# Side-chain swaps in an antibody against 5-carboxymethyl-2-hydroxymuconate isomerase

The starting design was an antibody Fv that sat across helices and loops of 5-carboxymethyl-2-hydroxymuconate isomerase from Pseudomonadota, using both its heavy chain (HC) and light chain (LC). All structures and binding effects here were computed, not measured.

Target: MPHLHMEYTANLPQLDADKALLRFNHALVASGQFSEFDIKSRALKVETFRVGTGLGERGFVHVKLALLSGRSPEIKKQLSQSLLAVLQELCEWPASVELQLAVEIVDIDRESYAKLSFGH

Starting design: VH: QVQLQQSGPRLVRPSQTLSLTCAISGDSISGSSYIWSWIRQSPSRGLEWLGRTIALVSWSNEYAVSVKSRITVNPDTSRNQFTLQLNSVTPEDTALYYCARREASDEYDAFDYWGQGTLVTVSS VL: QSALTQPASVSGSPGQSITISCTGTSSDIGDSDLITWYQQHPDKAPKVLLYYVSERFSGVSSRFSGSKSGNTASLTISGLQAEDQADYHCSSLPSLTNYVFGGGTKLTVL

The two are predicted to dock like this:
Amino acid sequence: MPHLHMEYTANLPQLDADKALLRFNHALVASGQFSEFDIKSRALKVETFRVGTGLGERGFVHVKLALLSGRSPEIKKQLSQSLLAVLQELCEWPASVELQLAVEIVDIDRESYAKLSFGH
Amino acid sequence: QVQLQQSGPRLVRPSQTLSLTCAISGDSISGSSYIWSWIRQSPSRGLEWLGRTIALVSWSNEYAVSVKSRITVNPDTSRNQFTLQLNSVTPEDTALYYCARREASDEYDAFDYWGQGTLVTVSS
Amino acid sequence: QSALTQPASVSGSPGQSITISCTGTSSDIGDSDLITWYQQHPDKAPKVLLYYVSERFSGVSSRFSGSKSGNTASLTISGLQAEDQADYHCSSLPSLTNYVFGGGTKLTVL
């Protein structure tokens, strides 16, 4: 059920997206909030991007965690802080890029969410 | 069938270390997503969560603030068990101690399996 | 003292409905749906009845139902039976490191 989306600007060559997703999934398991198999994470490299109106070298990494509604604001704050700590330590971020790292928590409407699982 | 079997002494002297063991059968302690916990119960405080451990690449522990300076929860994968150590006990630590498994997800969150309980008395 | 306030005891006659309250702060109850109810018979470990405020655990009778309004969660037992005589505990997870329980309620079936 939790869905994690990472979007990152193409000018960040040190970022290993697959490794990042695994580290995010580890942090989510360590939170004690999710079943390991339910955690689904994906990444999108953004080739066309702009940060503000300036012409300097800029970039971003944005992580969105979507989870079923009902958790307290404090739990959601702790989750975003944990994921941001992972982001900060993922790699040596390029000093030549003015970089912004952000995490957003989004509730999924519990009453309208539908899921099926198959397999053994 | 998952079962949690507790063992350990029932009498501990003040200032000593309380040590309890929870042996798991019917499932692996290192299985994904299970949270292995210690909870105690007394007439004055009711049920009180003490701490837990989660299997990851390395074990992840969290402890209740009230006991954090004195508590350790130790997993032992080779014996499929986990232990509670509570140092420097006082008579206020007299309680019925439970180990329990918590299973948590977006759709479910509960302590679904409990040990049989161990009544520990702390006195001279 | 427990973080969540429950009445110390309630009683009812067979066939009646009774409600047990569990009151906390907005951070413990009002803002969180991570609310669980446990039943505990004498000399036995607690067993889960409801989770996420109102979801029944597998095998739990539909006579048990749950709700939350403001800072109070409620467990309702309809069609009261002799075997319902037990202690009942609520719990909440207001933060990742703070699992809290109510003081417990002894239900007597008259």

HC CDRs 1 and 2 lay along target Val29 to Glu36, while HC CDR3 reached target Met1, Leu68 and Arg71. The LC mainly covered target Gly70 to Gln78. Numbering is sequential along each chain, and "the reference" means the best design so far, on which each round was built.

## Round 1

HC Ser33 to Arg, HC Ser105 to Asn and LC Leu96 to Ser went in together. The predicted verdict was a severely impaired binder. LC Leu96 had rested against target Ser31, Gln33, Ile75 and Gln78, and HC Ser33 had hydrogen-bonded to the target Glu36 backbone. Serine probably could not fill the leucine's space, but the variant could not be placed reliably, and no swap could be blamed individually.

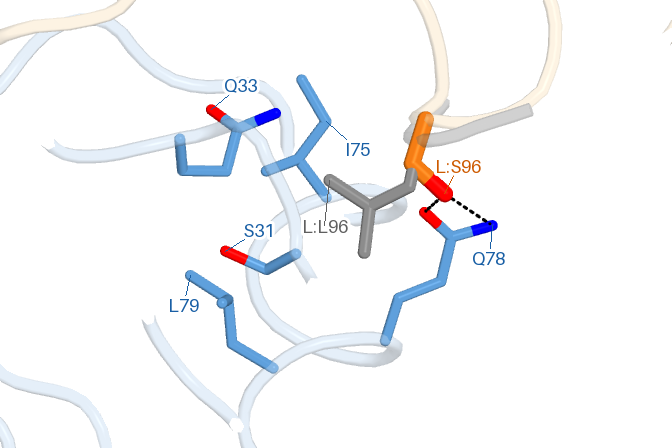
LC Leu96 to Ser near target Ile75 and Gln78, with the old side chain gray, the new one orange and target residues blue. These views use one predicted model apiece and draw its polar contacts as dashes; a bond that most other predictions lack is treated as absent in the text.

## Round 2

Swapping HC Asp106 to Tyr left predicted binding about level with the reference. The aspartate had formed a salt bridge with target Arg71 and a hydrogen bond to the target Leu68 backbone. Tyrosine instead leaned on target Lys115 and bonded through its backbone to target Asp38, perhaps compensating.

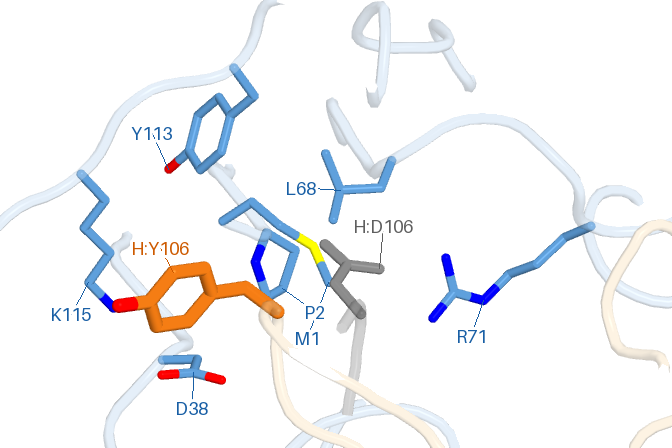
HC Asp106 to Tyr among target Asp38, Leu68, Arg71 and Lys115.

## Round 3

With HC Ser32 to Arg, HC Ser33 to Gln and HC Glu107 to Asp in place, modelled binding was about as good as the reference's. The arginine largely left target Glu36, and the shorter aspartate lost target Met1. The glutamine lay against target Val29 and Glu36, possibly offsetting those losses.

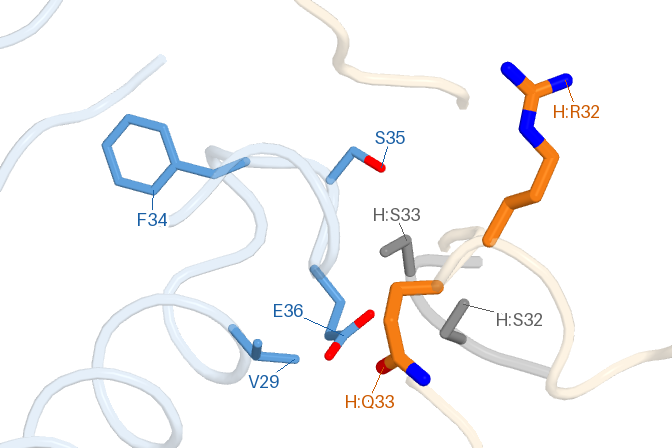
HC Ser32 to Arg and Ser33 to Gln beside target Val29, Ser35 and Glu36.

## Round 4

For HC Ser33 to Asn, the computed verdict was an equivalent binder. Asparagine, also small and polar, kept serine's contacts with target Ser35 and Glu36. Its extra hydrogen bond to that Ser35 brought no evident benefit.

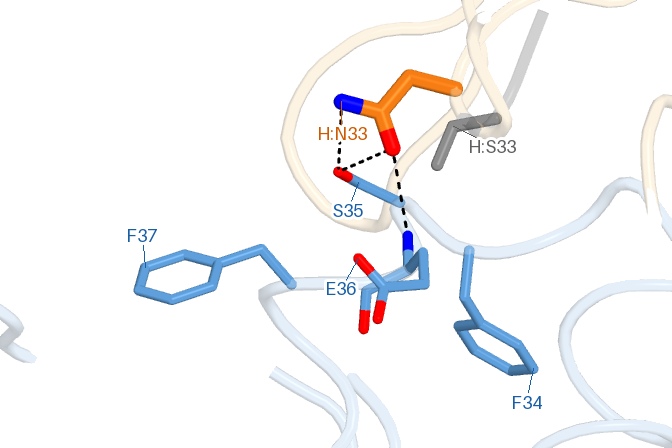
HC Ser33 to Asn beside target Ser35 and Glu36.

## Round 5

Swapping LC Leu34 to Asp gave a binder expected to match the reference. Leucine had only grazed the target, and aspartate merely brushed target Gly70, so probably little was at stake.

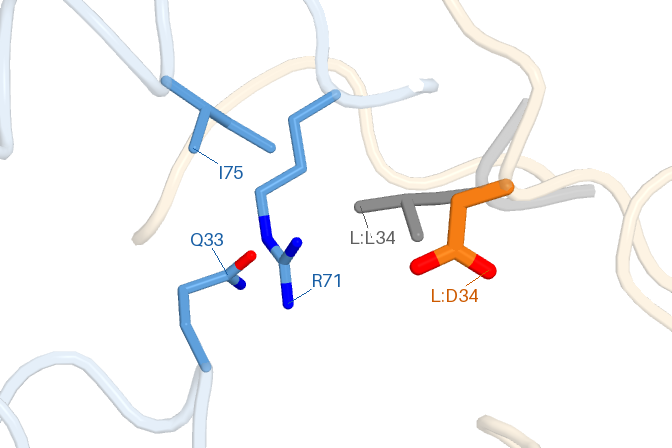
LC Leu34 to Asp near target Gln33, Arg71 and Ile75.

## Round 6

With LC Pro94 to Val, the target was predicted to be held about as well as before. Proline's backbone hydrogen bond to target Ser72 disappeared and valine made only glancing contact, suggesting that bond was dispensable.

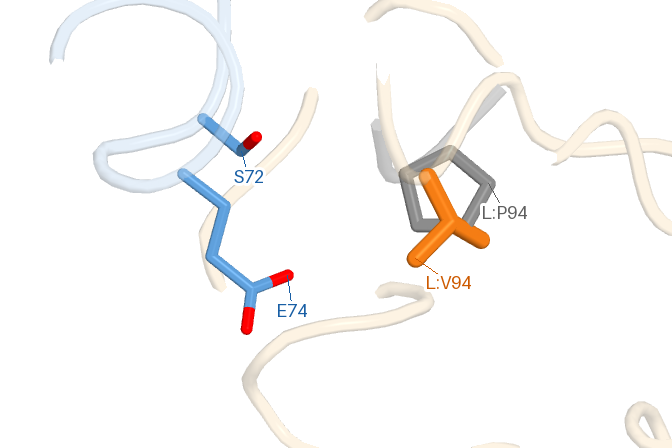
LC Pro94 to Val near target Ser72 and Glu74.

## Round 7

LC Asp33 to Asn came back as an equivalent binder in the prediction. Both residues sat against target Gly70 and shared a backbone-to-backbone hydrogen bond with it, which needs no side-chain charge.

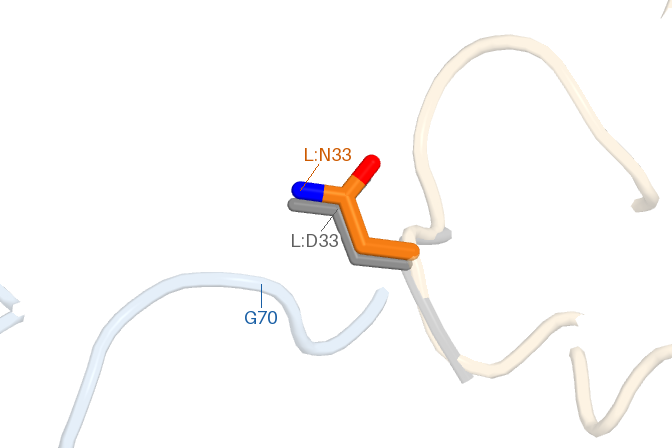
LC Asp33 to Asn beside target Gly70.

## Round 8

Swapping LC Asp33 to Gln also left modelled binding much like the reference's. The same bond to target Gly70 survived a longer side chain, again suggesting that the backbone did the work.

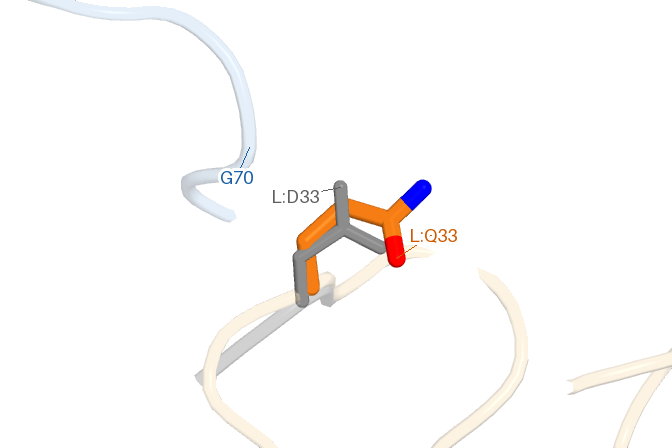
LC Asp33 to Gln beside target Gly70.

## Round 9

With HC Ile35 to Val in place, predicted binding was better, and this design became the reference. Isoleucine had pressed against target Gly32, whereas valine, one carbon smaller, only skimmed it. That may have eased crowding, though the contacts did not clearly explain the gain. HC Asp106 also switched its salt bridge from target Arg71 to Lys115, but had done so without benefit in rounds 3 and 6.

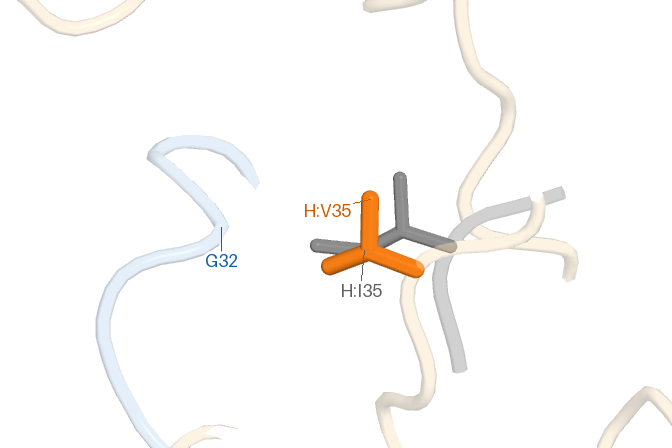
HC Ile35 to Val beside target Gly32.

## Round 10

For LC Leu96 to Gln, the predicted verdict was an impaired binder. Glutamine kept the contacts with target Ser31 and Gln78, including the backbone hydrogen bond, but lost those with target Gln33 and Ile75. A polar amide was probably a poor substitute for leucine against that hydrophobic isoleucine.

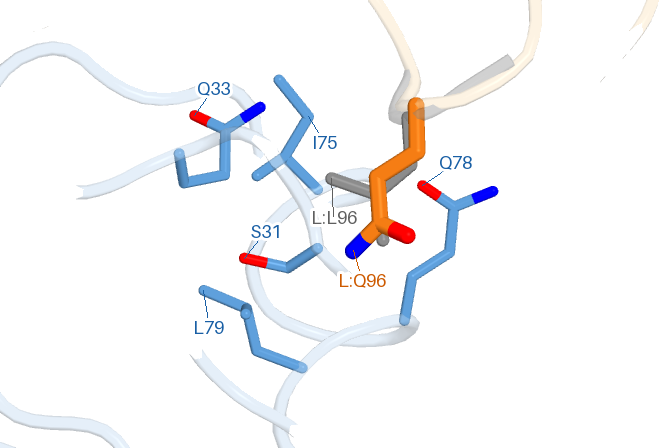
LC Leu96 to Gln among target Ser31, Gln33, Ile75 and Gln78.

## Round 11

Swapping HC Ser33 to Asn, HC Arg52 to Tyr and LC Leu34 to Gln produced a weaker predicted binder. Tyrosine lost arginine's hydrogen bond to the target Ala30 backbone. The asparagine traded bonds to the target backbone for one to target Ser35, and the glutamine left target Arg71 to bond with target Gln33. Since the asparagine had been tolerated earlier, losing the arginine was a plausible but unisolated cause.

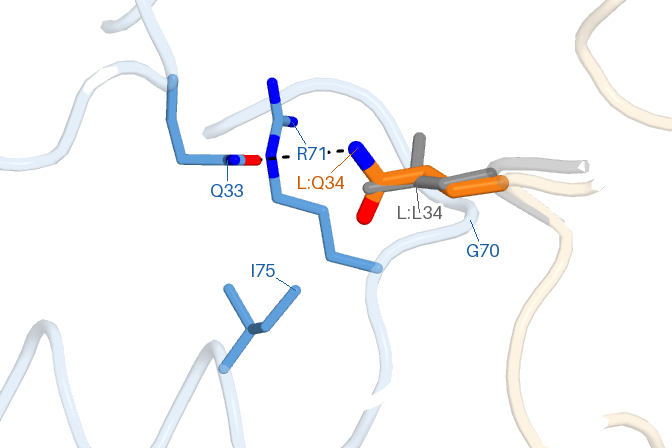
LC Leu34 to Gln near target Gln33 and Arg71.

## Round 12

With HC Arg52 to Ser alone, modelled binding was far worse than the reference's. No dependable bound arrangement emerged. Arginine's long side chain had donated a hydrogen bond to the target Ala30 backbone, and serine was presumably too short to reach it.

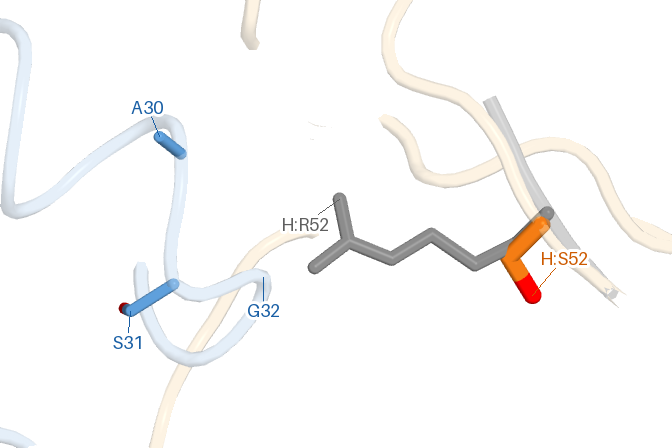
HC Arg52 to Ser, overlaid on the reference's pose, near target Ala30, Ser31 and Gly32.

## Round 13

LC Tyr52 to Leu, LC Ser95 to Val and LC Leu96 to Phe were combined. The computed verdict was a severely impaired binder. The tyrosine had touched target Arg110, the serine had been peripheral, and LC Leu96 had nestled by target Ile75. Phenylalanine may have been too bulky there, but with three swaps and no trustworthy pose, the cause stayed open.

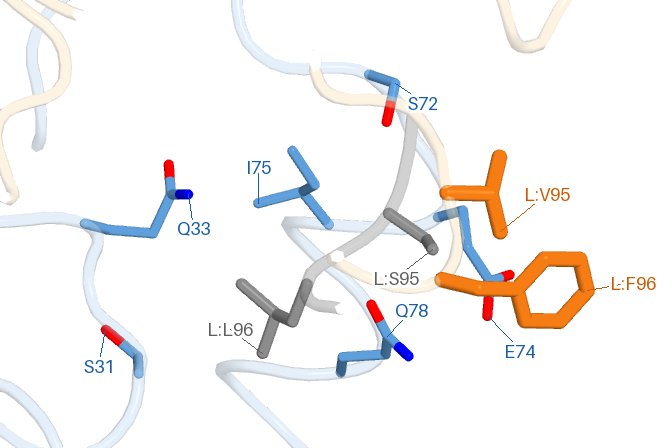
LC Leu96 to Phe and Ser95 to Val, overlaid on the reference's pose, near target Ile75 and Gln78.

## Round 14

Swapping LC Ser32 to Asn, LC Leu93 to Gln and LC Thr97 to Asn gave a stronger predicted binder, which became the reference. LC Gln93 kept leucine's contact with target Ile75 and added a hydrogen bond to target Gln33. LC Asn32 settled against target Ser72, which serine had only grazed, while LC Asn97 just reached target Gln78. Amides plausibly suited these polar neighbors, though no single swap could claim the gain.

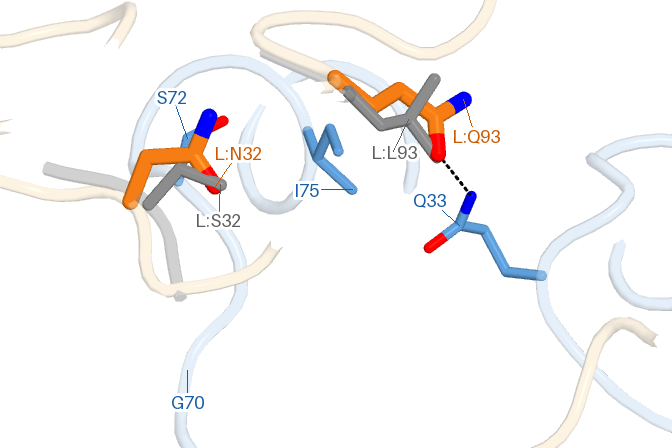
LC Leu93 to Gln and Ser32 to Asn near target Gln33, Ser72 and Ile75.

## Round 15

With HC Val35 to Thr, HC Glu107 to Asp and LC Asp28 to Glu, expected binding stayed near the reference's. The HC swaps loosened contact with target Gly32 and lost target Met1, respectively, at no apparent cost. LC position 28 had no lasting contact either way.

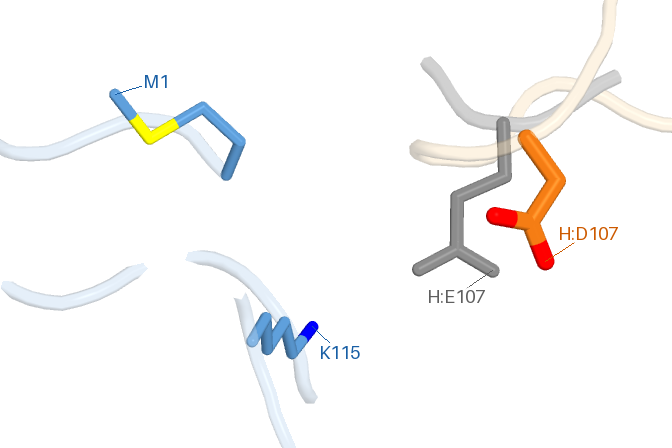
HC Glu107 to Asp near target Met1 and Lys115.

## Round 16

For HC Ser58 to Thr, HC Trp59 to Phe and LC Asp31 to Asn, the predicted verdict was an equivalent binder. Neither HC position engaged the target consistently, and the similarly shaped asparagine preserved aspartate's contact with target Pro73.

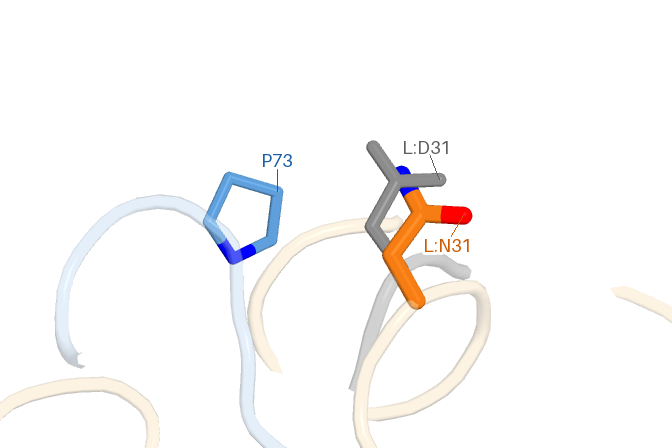
LC Asp31 to Asn beside target Pro73.

## The final design and what the target wanted

The best design came from round 14 and carried HC Ile35 to Val plus LC Ser32 to Asn, Leu93 to Gln and Thr97 to Asn. It was predicted to bind better than the start, with moderate confidence in its interface.

Final design: VH: QVQLQQSGPRLVRPSQTLSLTCAISGDSISGSSYVWSWIRQSPSRGLEWLGRTIALVSWSNEYAVSVKSRITVNPDTSRNQFTLQLNSVTPEDTALYYCARREASDEYDAFDYWGQGTLVTVSS VL: QSALTQPASVSGSPGQSITISCTGTSSDIGDNDLITWYQQHPDKAPKVLLYYVSERFSGVSSRFSGSKSGNTASLTISGLQAEDQADYHCSSQPSLNNYVFGGGTKLTVL

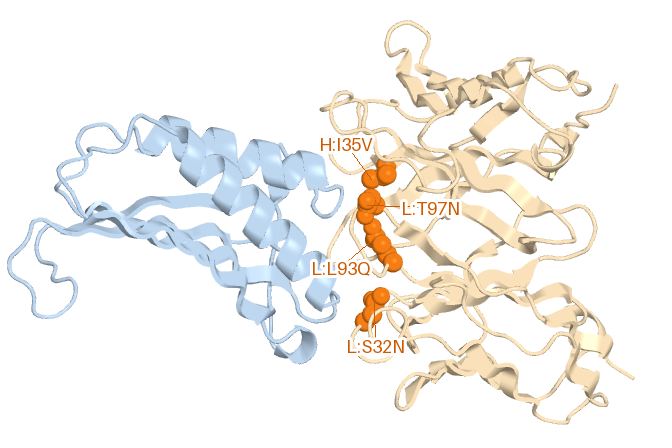
The final complex, with the target pale blue, the binder pale orange and side chains changed from the start as orange spheres.

The predictions favored two anchors: a long hydrogen-bond donor, HC Arg52, reaching the target Ala30 backbone, and a medium aliphatic side chain, LC Leu96, against target Gln33 and Ile75. They also preferred compact HC Val35 over target Gly32 and, as a set, amides at LC positions 32, 93 and 97. Negative charge appeared optional at HC Asp106 and LC Asp33. The swaps to avoid were those that shortened HC Arg52 or made LC Leu96 polar. Aromatics at either anchor also looked risky, although they were tried only alongside other swaps.